I45, an isoleucine on a strand of NATD1 from Polypteridae, sat cupped by heavy-chain loops in the starting complex with an antibody Fv. Nothing was measured in a lab: every structure and every effect below came from computational prediction.

Target: MAQAAHINLLELSCPVKVEHDRKRRQFTVRLNGSHDHAVLLYEYIGKKMVDLQHTEVPDAYRGRGIAKHLAKAAMDFVVEEDLKAHLTCWYIQKFVKENPQPQYLERILH

Starting Fv: VH: QVQLVQSGAEVKKPGSSVKVSCKASGGSSSFYYISWVRQAPGQGLEWMGRIVITYDYANYAQKFQGRVTITADKSTSTAYMELSSLRSEDTAVYYCARDRLGYLSPKKLFDYWGQGTLVTVSS VL: DIQMTQSPSSVSASVGDRVTITCRASQGIYSFLAWYQQTPGKAPKLLIYAASKLASGVPSRFSGSGSGTDFTLTISSLQPEDFATYYCQQSFSLPFTFGPGTKVDIK

The predicted pose of the binder on its target:
Amino acid sequence: MAQAAHINLLELSCPVKVEHDRKRRQFTVRLNGSHDHAVLLYEYIGKKMVDLQHTEVPDAYRGRGIAKHLAKAAMDFVVEEDLKAHLTCWYIQKFVKENPQPQYLERILH
Amino acid sequence: QVQLVQSGAEVKKPGSSVKVSCKASGGSSSFYYISWVRQAPGQGLEWMGRIVITYDYANYAQKFQGRVTITADKSTSTAYMELSSLRSEDTAVYYCARDRLGYLSPKKLFDYWGQGTLVTVSS
Amino acid sequence: DIQMTQSPSSVSASVGDRVTITCRASQGIYSFLAWYQQTPGKAPKLLIYAASKLASGVPSRFSGSGSGTDFTLTISSLQPEDFATYYCQQSFSLPFTFGPGTKVDIK
Repeated sequence: MAQAAHINLLELSCPVKVEHDRKRRQFTVRLNGSHDHAVLLYEYIGKKMVDLQHTEVPDAYRGRGIAKHLAKAAMDFVVEEDLKAHLTCWYIQKFVKENPQPQYLERILH
Repeated sequence: QVQLVQSGAEVKKPGSSVKVSCKASGGSSSFYYISWVRQAPGQGLEWMGRIVITYDYANYAQKFQGRVTITADKSTSTAYMELSSLRSEDTAVYYCARDRLGYLSPKKLFDYWGQGTLVTVSS
Repeated sequence: DIQMTQSPSSVSASVGDRVTITCRASQGIYSFLAWYQQTPGKAPKLLIYAASKLASGVPSRFSGSGSGTDFTLTISSLQPEDFATYYCQQSFSLPFTFGPGTKVDIK
């Protein structure tokens, strides 16, 4: 067990919950109470177009699939809202390459 | 070899409007924004808004909402910033800057600036 | 809006001196922080992006550090061309906001 991965038993049993703040255009995962958050940022670049810009996961929480949950939530949002997406964030590009779902691929701006 | 070339200095009366241009040249065409930033004499820098030239879509700072209009002409790679209802406190140098969020350097901002356009508002 | 502050507001220094400028954000901005140099009569020039990454063509005497709310720009050995005003700028949330600037003057 690595020293950097200190998680209590109750937190290990909780599913990762991605929250979507539409006003701030952020997807977030609360990691340790209200102190630590992972975030994915986006901006509108047209009526039905977004730029998925950046994903940040605190170092202590990396390697646990948190970025994958954020990327999935963002791509599901793009599909659900009938949007097109520019993928500035390298992690989301990686996510789509590793999860080449037709409904995601058809939404990507090049 | 990216260059941003702005239109020349202007002297305006209160209540009028000014439109400043910013022509981009010398770079490869890719996804980017042009931001507008102003600096009053002896003061700091203030972001006004930005536009995605390709999609002609602008975002504005709330302070300028309703007075500033940012547009683009993709065919000439030119962005425009129009500020209306001018007041003496709008006297400033107005800069355009490239706001590049590329897939290779997603946090790099304002890597190229125009030379600035002095707008003087006086009676 | 995210407010940015800088310290000091000015510093007098000699060529060869080590100069340190600090910047603080009113809320966490991760590493979405840039530093710009501006000489009188000229447009700002990007020095540092992503809090610590040196922009192309910027001398290695410039360095940046920090994350979250507290950030530092360091000039390890001041040169004559470094007398200028330095601004930090957050790029985490619109509207983008700048610090008030730190003027580095010749002693």

H: and L: mark the binder's heavy and light chains, and unprefixed residues are the target's. Numbering is sequential along each chain. The side chains around I45 were H:F31, H:Y33, H:V52, H:Y55 and H:Y57.

With L:Y30R, predicted binding moved sharply downward from the start. This CDR-L1 tyrosine had hydrogen-bonded to the H37 backbone and rested against V39 and E56. Arginine might have paired with E56, but the variant could not be placed reliably, suggesting that a flexible, charged side chain suited this partly nonpolar patch poorly.

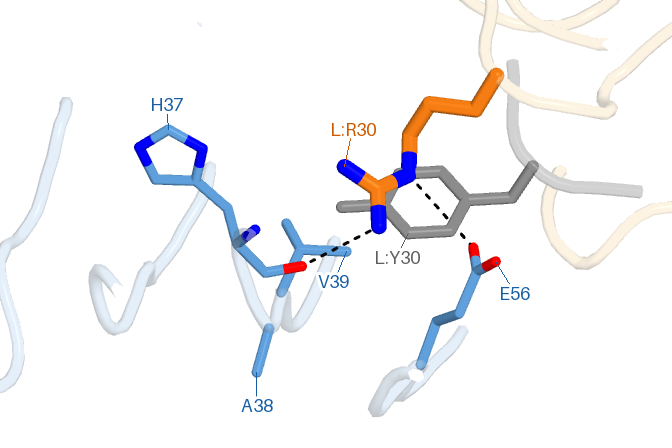
L:Y30R near H37, V39 and E56, with the old side chain gray, the new one orange and target residues blue. Dashes in these pictures mark polar contacts in a single prediction; some don't hold up in repeat predictions, and the text doesn't count them.

For H:Y33R with L:F32W, the result was a large predicted loss. H:Y33 in CDR-H1 had touched I45 and hydrogen-bonded to D51, while L:F32 in CDR-L1 had covered L41 and H54. No dependable pose emerged, and either the lost phenol or the bulkier indole could have been responsible.

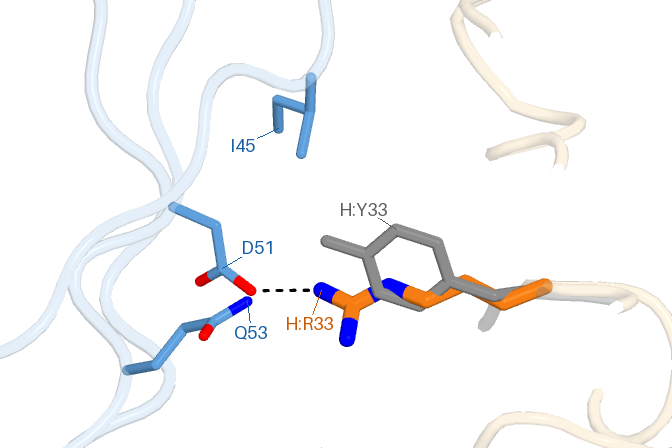
H:Y33R beside I45, D51 and Q53.

Combining H:L101A with L:Y30R made the Fv a far looser predicted partner, with uncertain placement. H:L101 in CDR-H3 had only grazed T88. Since L:Y30R had done similar damage alone, the variant said little about alanine.

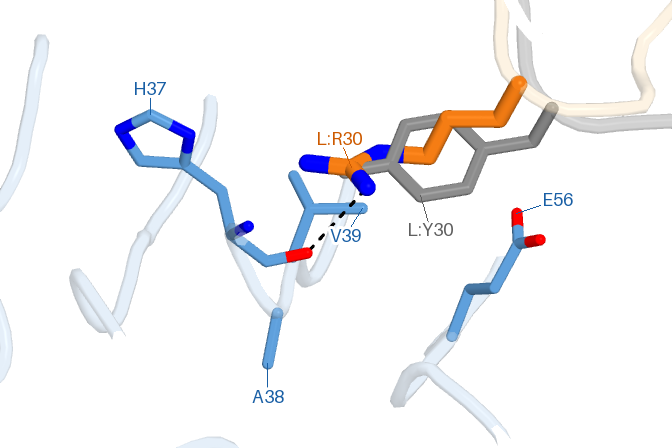
L:Y30R with H37, A38, V39 and E56.

For the binder carrying H:Y55F and H:Y57I, modelled association was strongly disfavored. In CDR-H2, H:Y55 had leaned on I45, M49 and L109, and H:Y57 had lain along Y44, I45 and G46. Removing one hydroxyl and the other ring left no trustworthy pose, and their effects could not be separated.

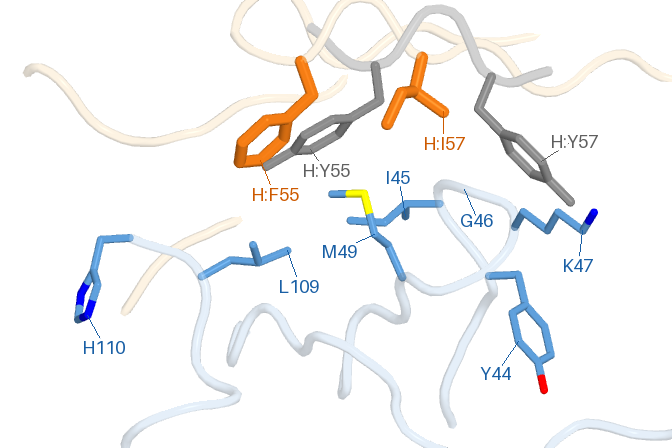
H:Y55F and H:Y57I around Y44, I45, G46, M49 and L109.

H:Y103G moved predicted binding in neither direction. The CDR-H3 tyrosine had brushed T88 and Q93, and glycine brushed T88 and W90. The ring apparently contributed little, and the start remained the running best.

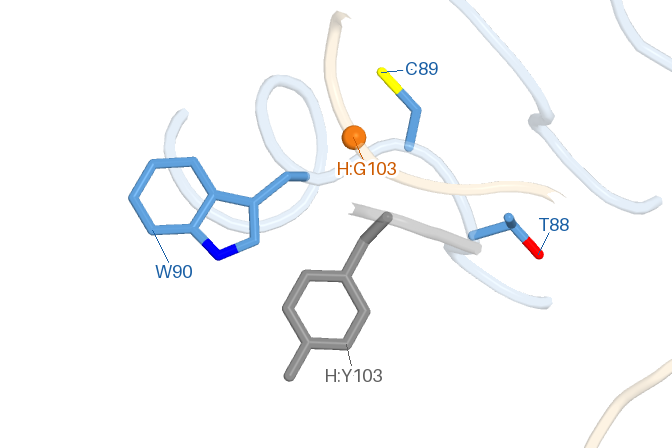
H:Y103G near T88, C89 and W90, with the old binder laid onto the new pose.

Pairing H:V52W with H:K107L produced a large computed loss. H:V52 in CDR-H2 had sat against I45, while H:K107 in CDR-H3 had met H54 and formed a salt bridge with E56. Crowding by tryptophan and loss of the charge pair were both plausible causes, but there was no reliable pose to inspect.

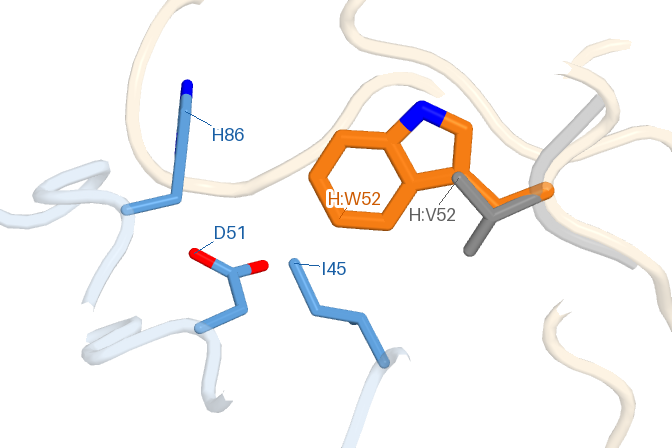
H:V52W near I45, D51 and H86, with the variant laid onto the earlier design's pose.

H:L101Q left the Fv an essentially unchanged partner in the prediction. Glutamine skimmed T88 just as leucine had, so this marginal contact seemed to tolerate a polar group. The replacement was not kept.

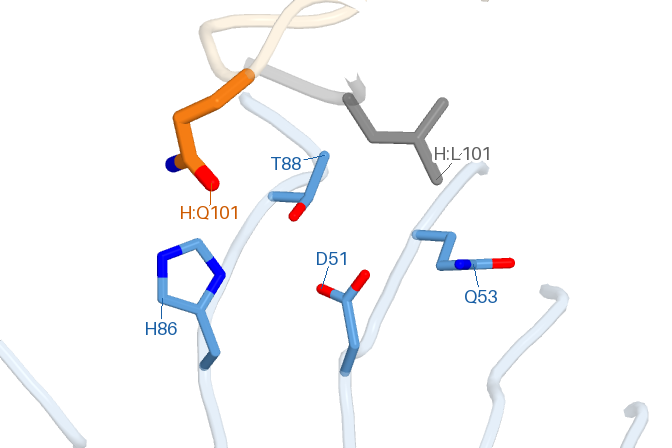
H:L101Q among D51, Q53, H86 and T88.

With H:Y57W and H:L101G, predicted association was on par with the running best. Tryptophan hydrogen-bonded to the Y44 backbone and spread over I45, G46 and K47, while glycine stayed in faint contact with T88. The H:K107 salt bridge to E56 disappeared, perhaps offsetting any benefit. Neither replacement was retained.

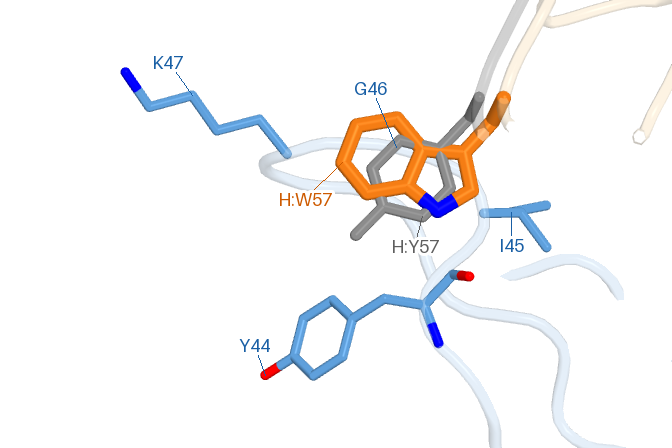
H:Y57W along Y44, I45, G46 and K47.

H:P106A, in CDR-H3, brought no real shift in predicted binding. Proline had scarcely reached Q53, whereas the alanine backbone hydrogen-bonded to H54, and L:F92 picked up Q26. Again the H:K107 salt bridge was lost, so the changes may have cancelled. The running best kept its proline.

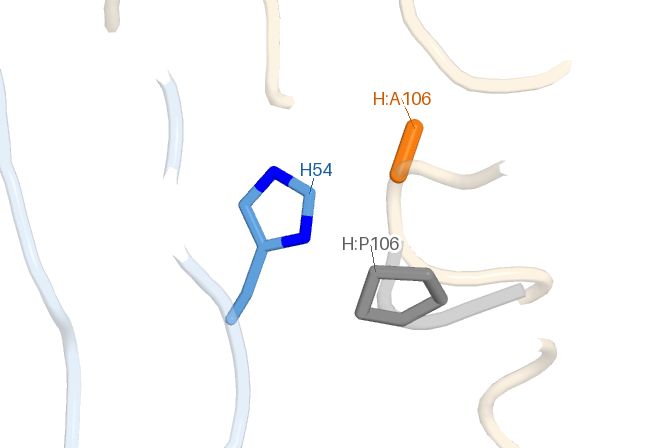
H:P106A beside H54, with the old binder laid onto the new pose.

For H:F31V, the result was a steep loss in predicted binding. The CDR-H1 phenylalanine had spanned I45, D51 and H86. A short, branched valine probably could not cover that surface, and the model found no convincing way to seat the variant.

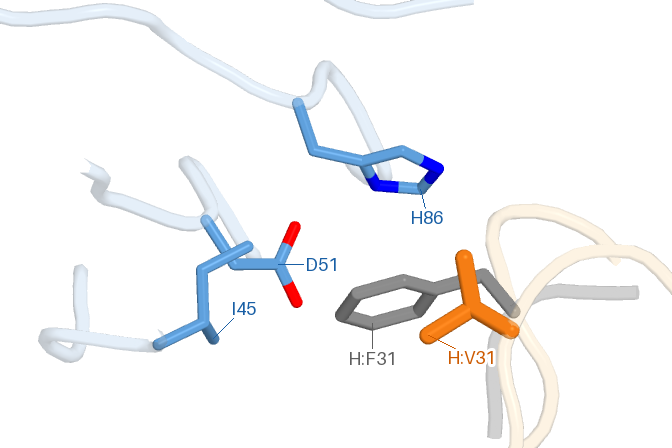
H:F31V beside I45, D51 and H86.

H:L101F with L:F92L made the Fv a tighter predicted partner, and both were carried forward. Phenylalanine turned the glancing T88 contact into real packing, and the smaller leucine in CDR-L3 still reached L41. H:P106 settled against H54, although H:Y57 let go of Y44. The ring at H:101 may have filled space that smaller side chains had left open, but neither replacement was tested alone.

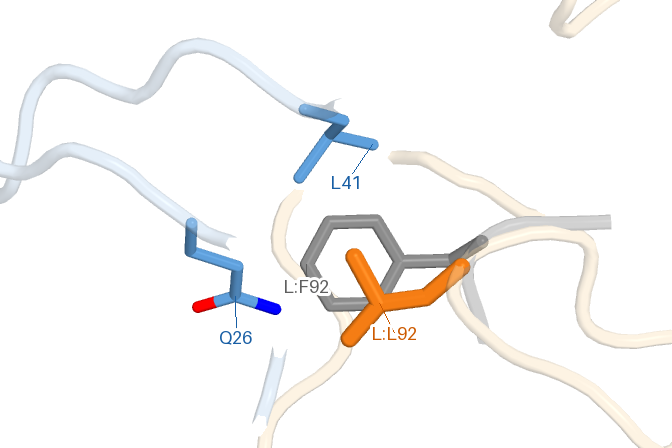
L:F92L near Q26 and L41.

With L:Y30L, modelled association was strongly favored, and this variant became the running best. Tyrosine had by then rested on H37 and V39 without its hydrogen bond, and leucine kept only H37. The new contacts lay elsewhere: H:R50 formed a salt bridge with E43, H:N59 met the same glutamate, and H:Y57 regained Y44. A compact nonpolar residue may have let the whole Fv settle in a way that the long, charged arginine had not.

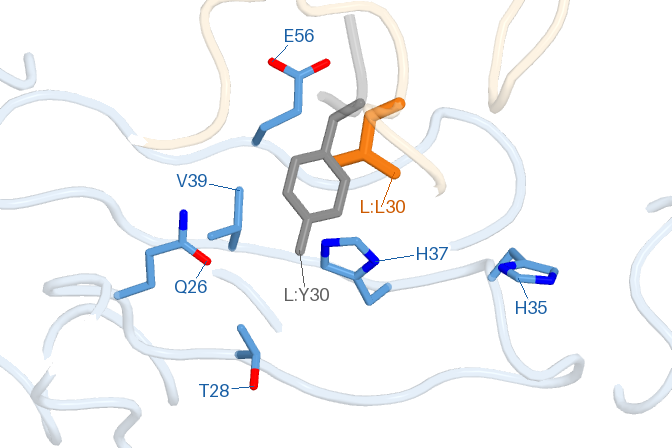
L:Y30L among Q26, H35, H37, V39 and E56.

H:F31S with L:L94I sent predicted binding far downward. Serine held no stable contact where the ring had been, while isoleucine in CDR-L3 pressed on R25, which leucine had only grazed along with E43. L:L30 gained V39, but the hydrogen bonds from H:Y33 to D51 and L:S93 to Q26 vanished, as did H:N59 packing on E43. Given the valine result, losing the ring was the likelier cause, though L:L94I may have contributed.

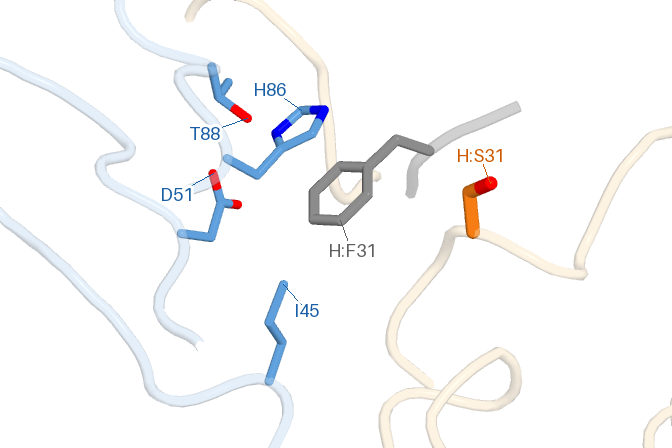
H:F31S near I45, D51, H86 and T88.

For H:V52I, the computed result was a large loss relative to the running best. Isoleucine touched I45 as valine had, and L:L30 gained V39 and E56, but H:N59 lost its hydrogen bond to the Y44 backbone. The extra carbon may have nudged CDR-H2 out of a snug fit, consistent with the tryptophan variant, although these contacts hardly explained so large a drop.

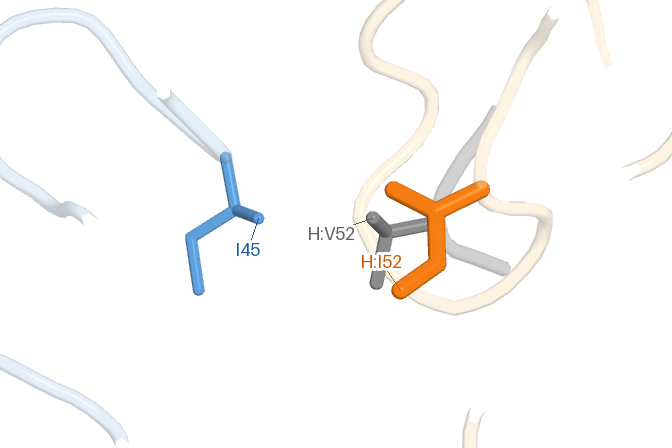
H:V52I against I45.

H:Y103G with H:L104S gave a tighter predicted partner, and both replacements were kept. Tyrosine had by then lain against W90, whereas glycine only skimmed T88 and W90. Neither leucine nor serine at H:104 held a lasting contact. Meanwhile H:F101 reached L41 and H54, and H:Y57 added K47. Trimming CDR-H3 perhaps helped seat H:F101. Since H:Y103G alone had been neutral in the starting design, the gain could have depended on serine, the intervening replacements, or both.

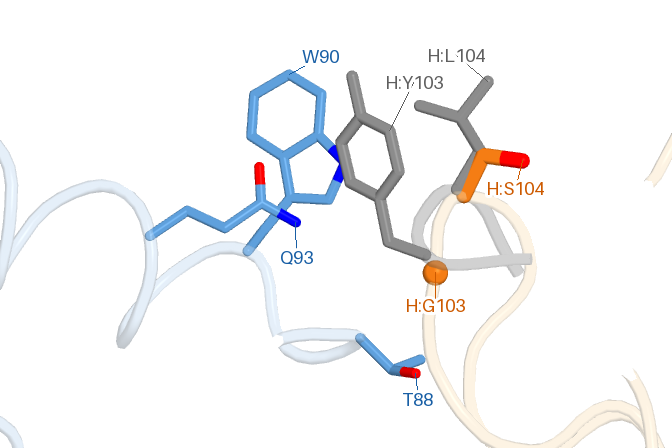
H:Y103G and H:L104S near T88, W90 and Q93.

For the binder carrying H:Y55R and L:G28L, predicted association was disfavored, and the running best stood. Arginine kept tyrosine's contacts with I45 and M49. Leucine in CDR-L1 brushed R24, S34, H35 and H37, where glycine had grazed only H37. The light chain gained packing on V39, Q26 and E43, but H:Y33 and H:R50 lost theirs on E43, and H:Y57 left K47. The Fv may have tilted at the heavy chain's expense, through either replacement.

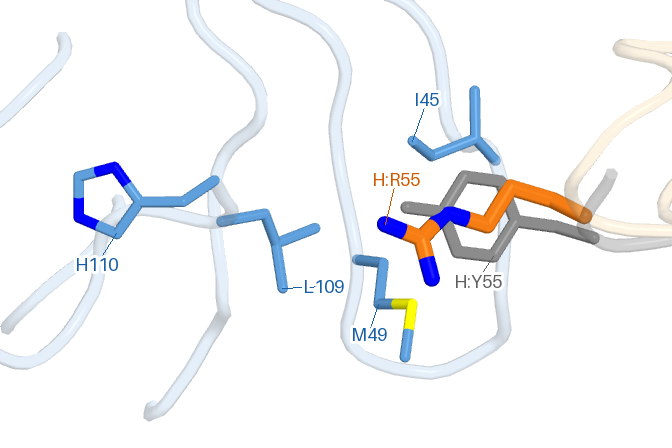
H:Y55R beside I45, M49, L109 and H110.

The overall best carried H:L101F, H:Y103G, H:L104S, L:Y30L and L:F92L. It had a confidently modelled interface and was predicted to bind far better than the start.

Final Fv: VH: QVQLVQSGAEVKKPGSSVKVSCKASGGSSSFYYISWVRQAPGQGLEWMGRIVITYDYANYAQKFQGRVTITADKSTSTAYMELSSLRSEDTAVYYCARDRFGGSSPKKLFDYWGQGTLVTVSS VL: DIQMTQSPSSVSASVGDRVTITCRASQGILSFLAWYQQTPGKAPKLLIYAASKLASGVPSRFSGSGSGTDFTLTISSLQPEDFATYYCQQSLSLPFTFGPGTKVDIK

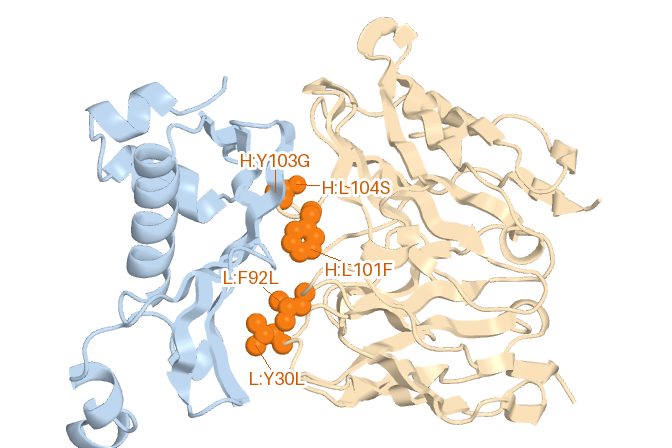
The whole final complex, with the target pale blue, the binder pale orange and side chains that differ from the start as orange spheres.

Against this target, the predictions favored a close-fitting, mostly aromatic cup around I45: phenylalanine at H:31, a tyrosine at H:33 that also hydrogen-bonded to D51 and Q53, a small valine at H:52, and rings at H:55 and H:57. Around it, H:R50 and H:K107 supplied positive charges for E43 and E56, while H:N59 hydrogen-bonded to R25, E43 and Y44, and L:S93 and the L:L92 backbone to Q26. Phenylalanines at H:101 and L:32 covered L41 and H54, a compact leucine suited L:30 beside H37, and small residues sufficed at H:103 and H:104.

The clearest things to avoid were arginine at L:30, shrinking H:F31 and enlarging H:V52, even by one carbon. Arginine at H:33 or H:55, tryptophan at L:32, leucine at H:107 and removal of the H:57 ring also looked unfavorable in the predictions, though each was tried only alongside another replacement.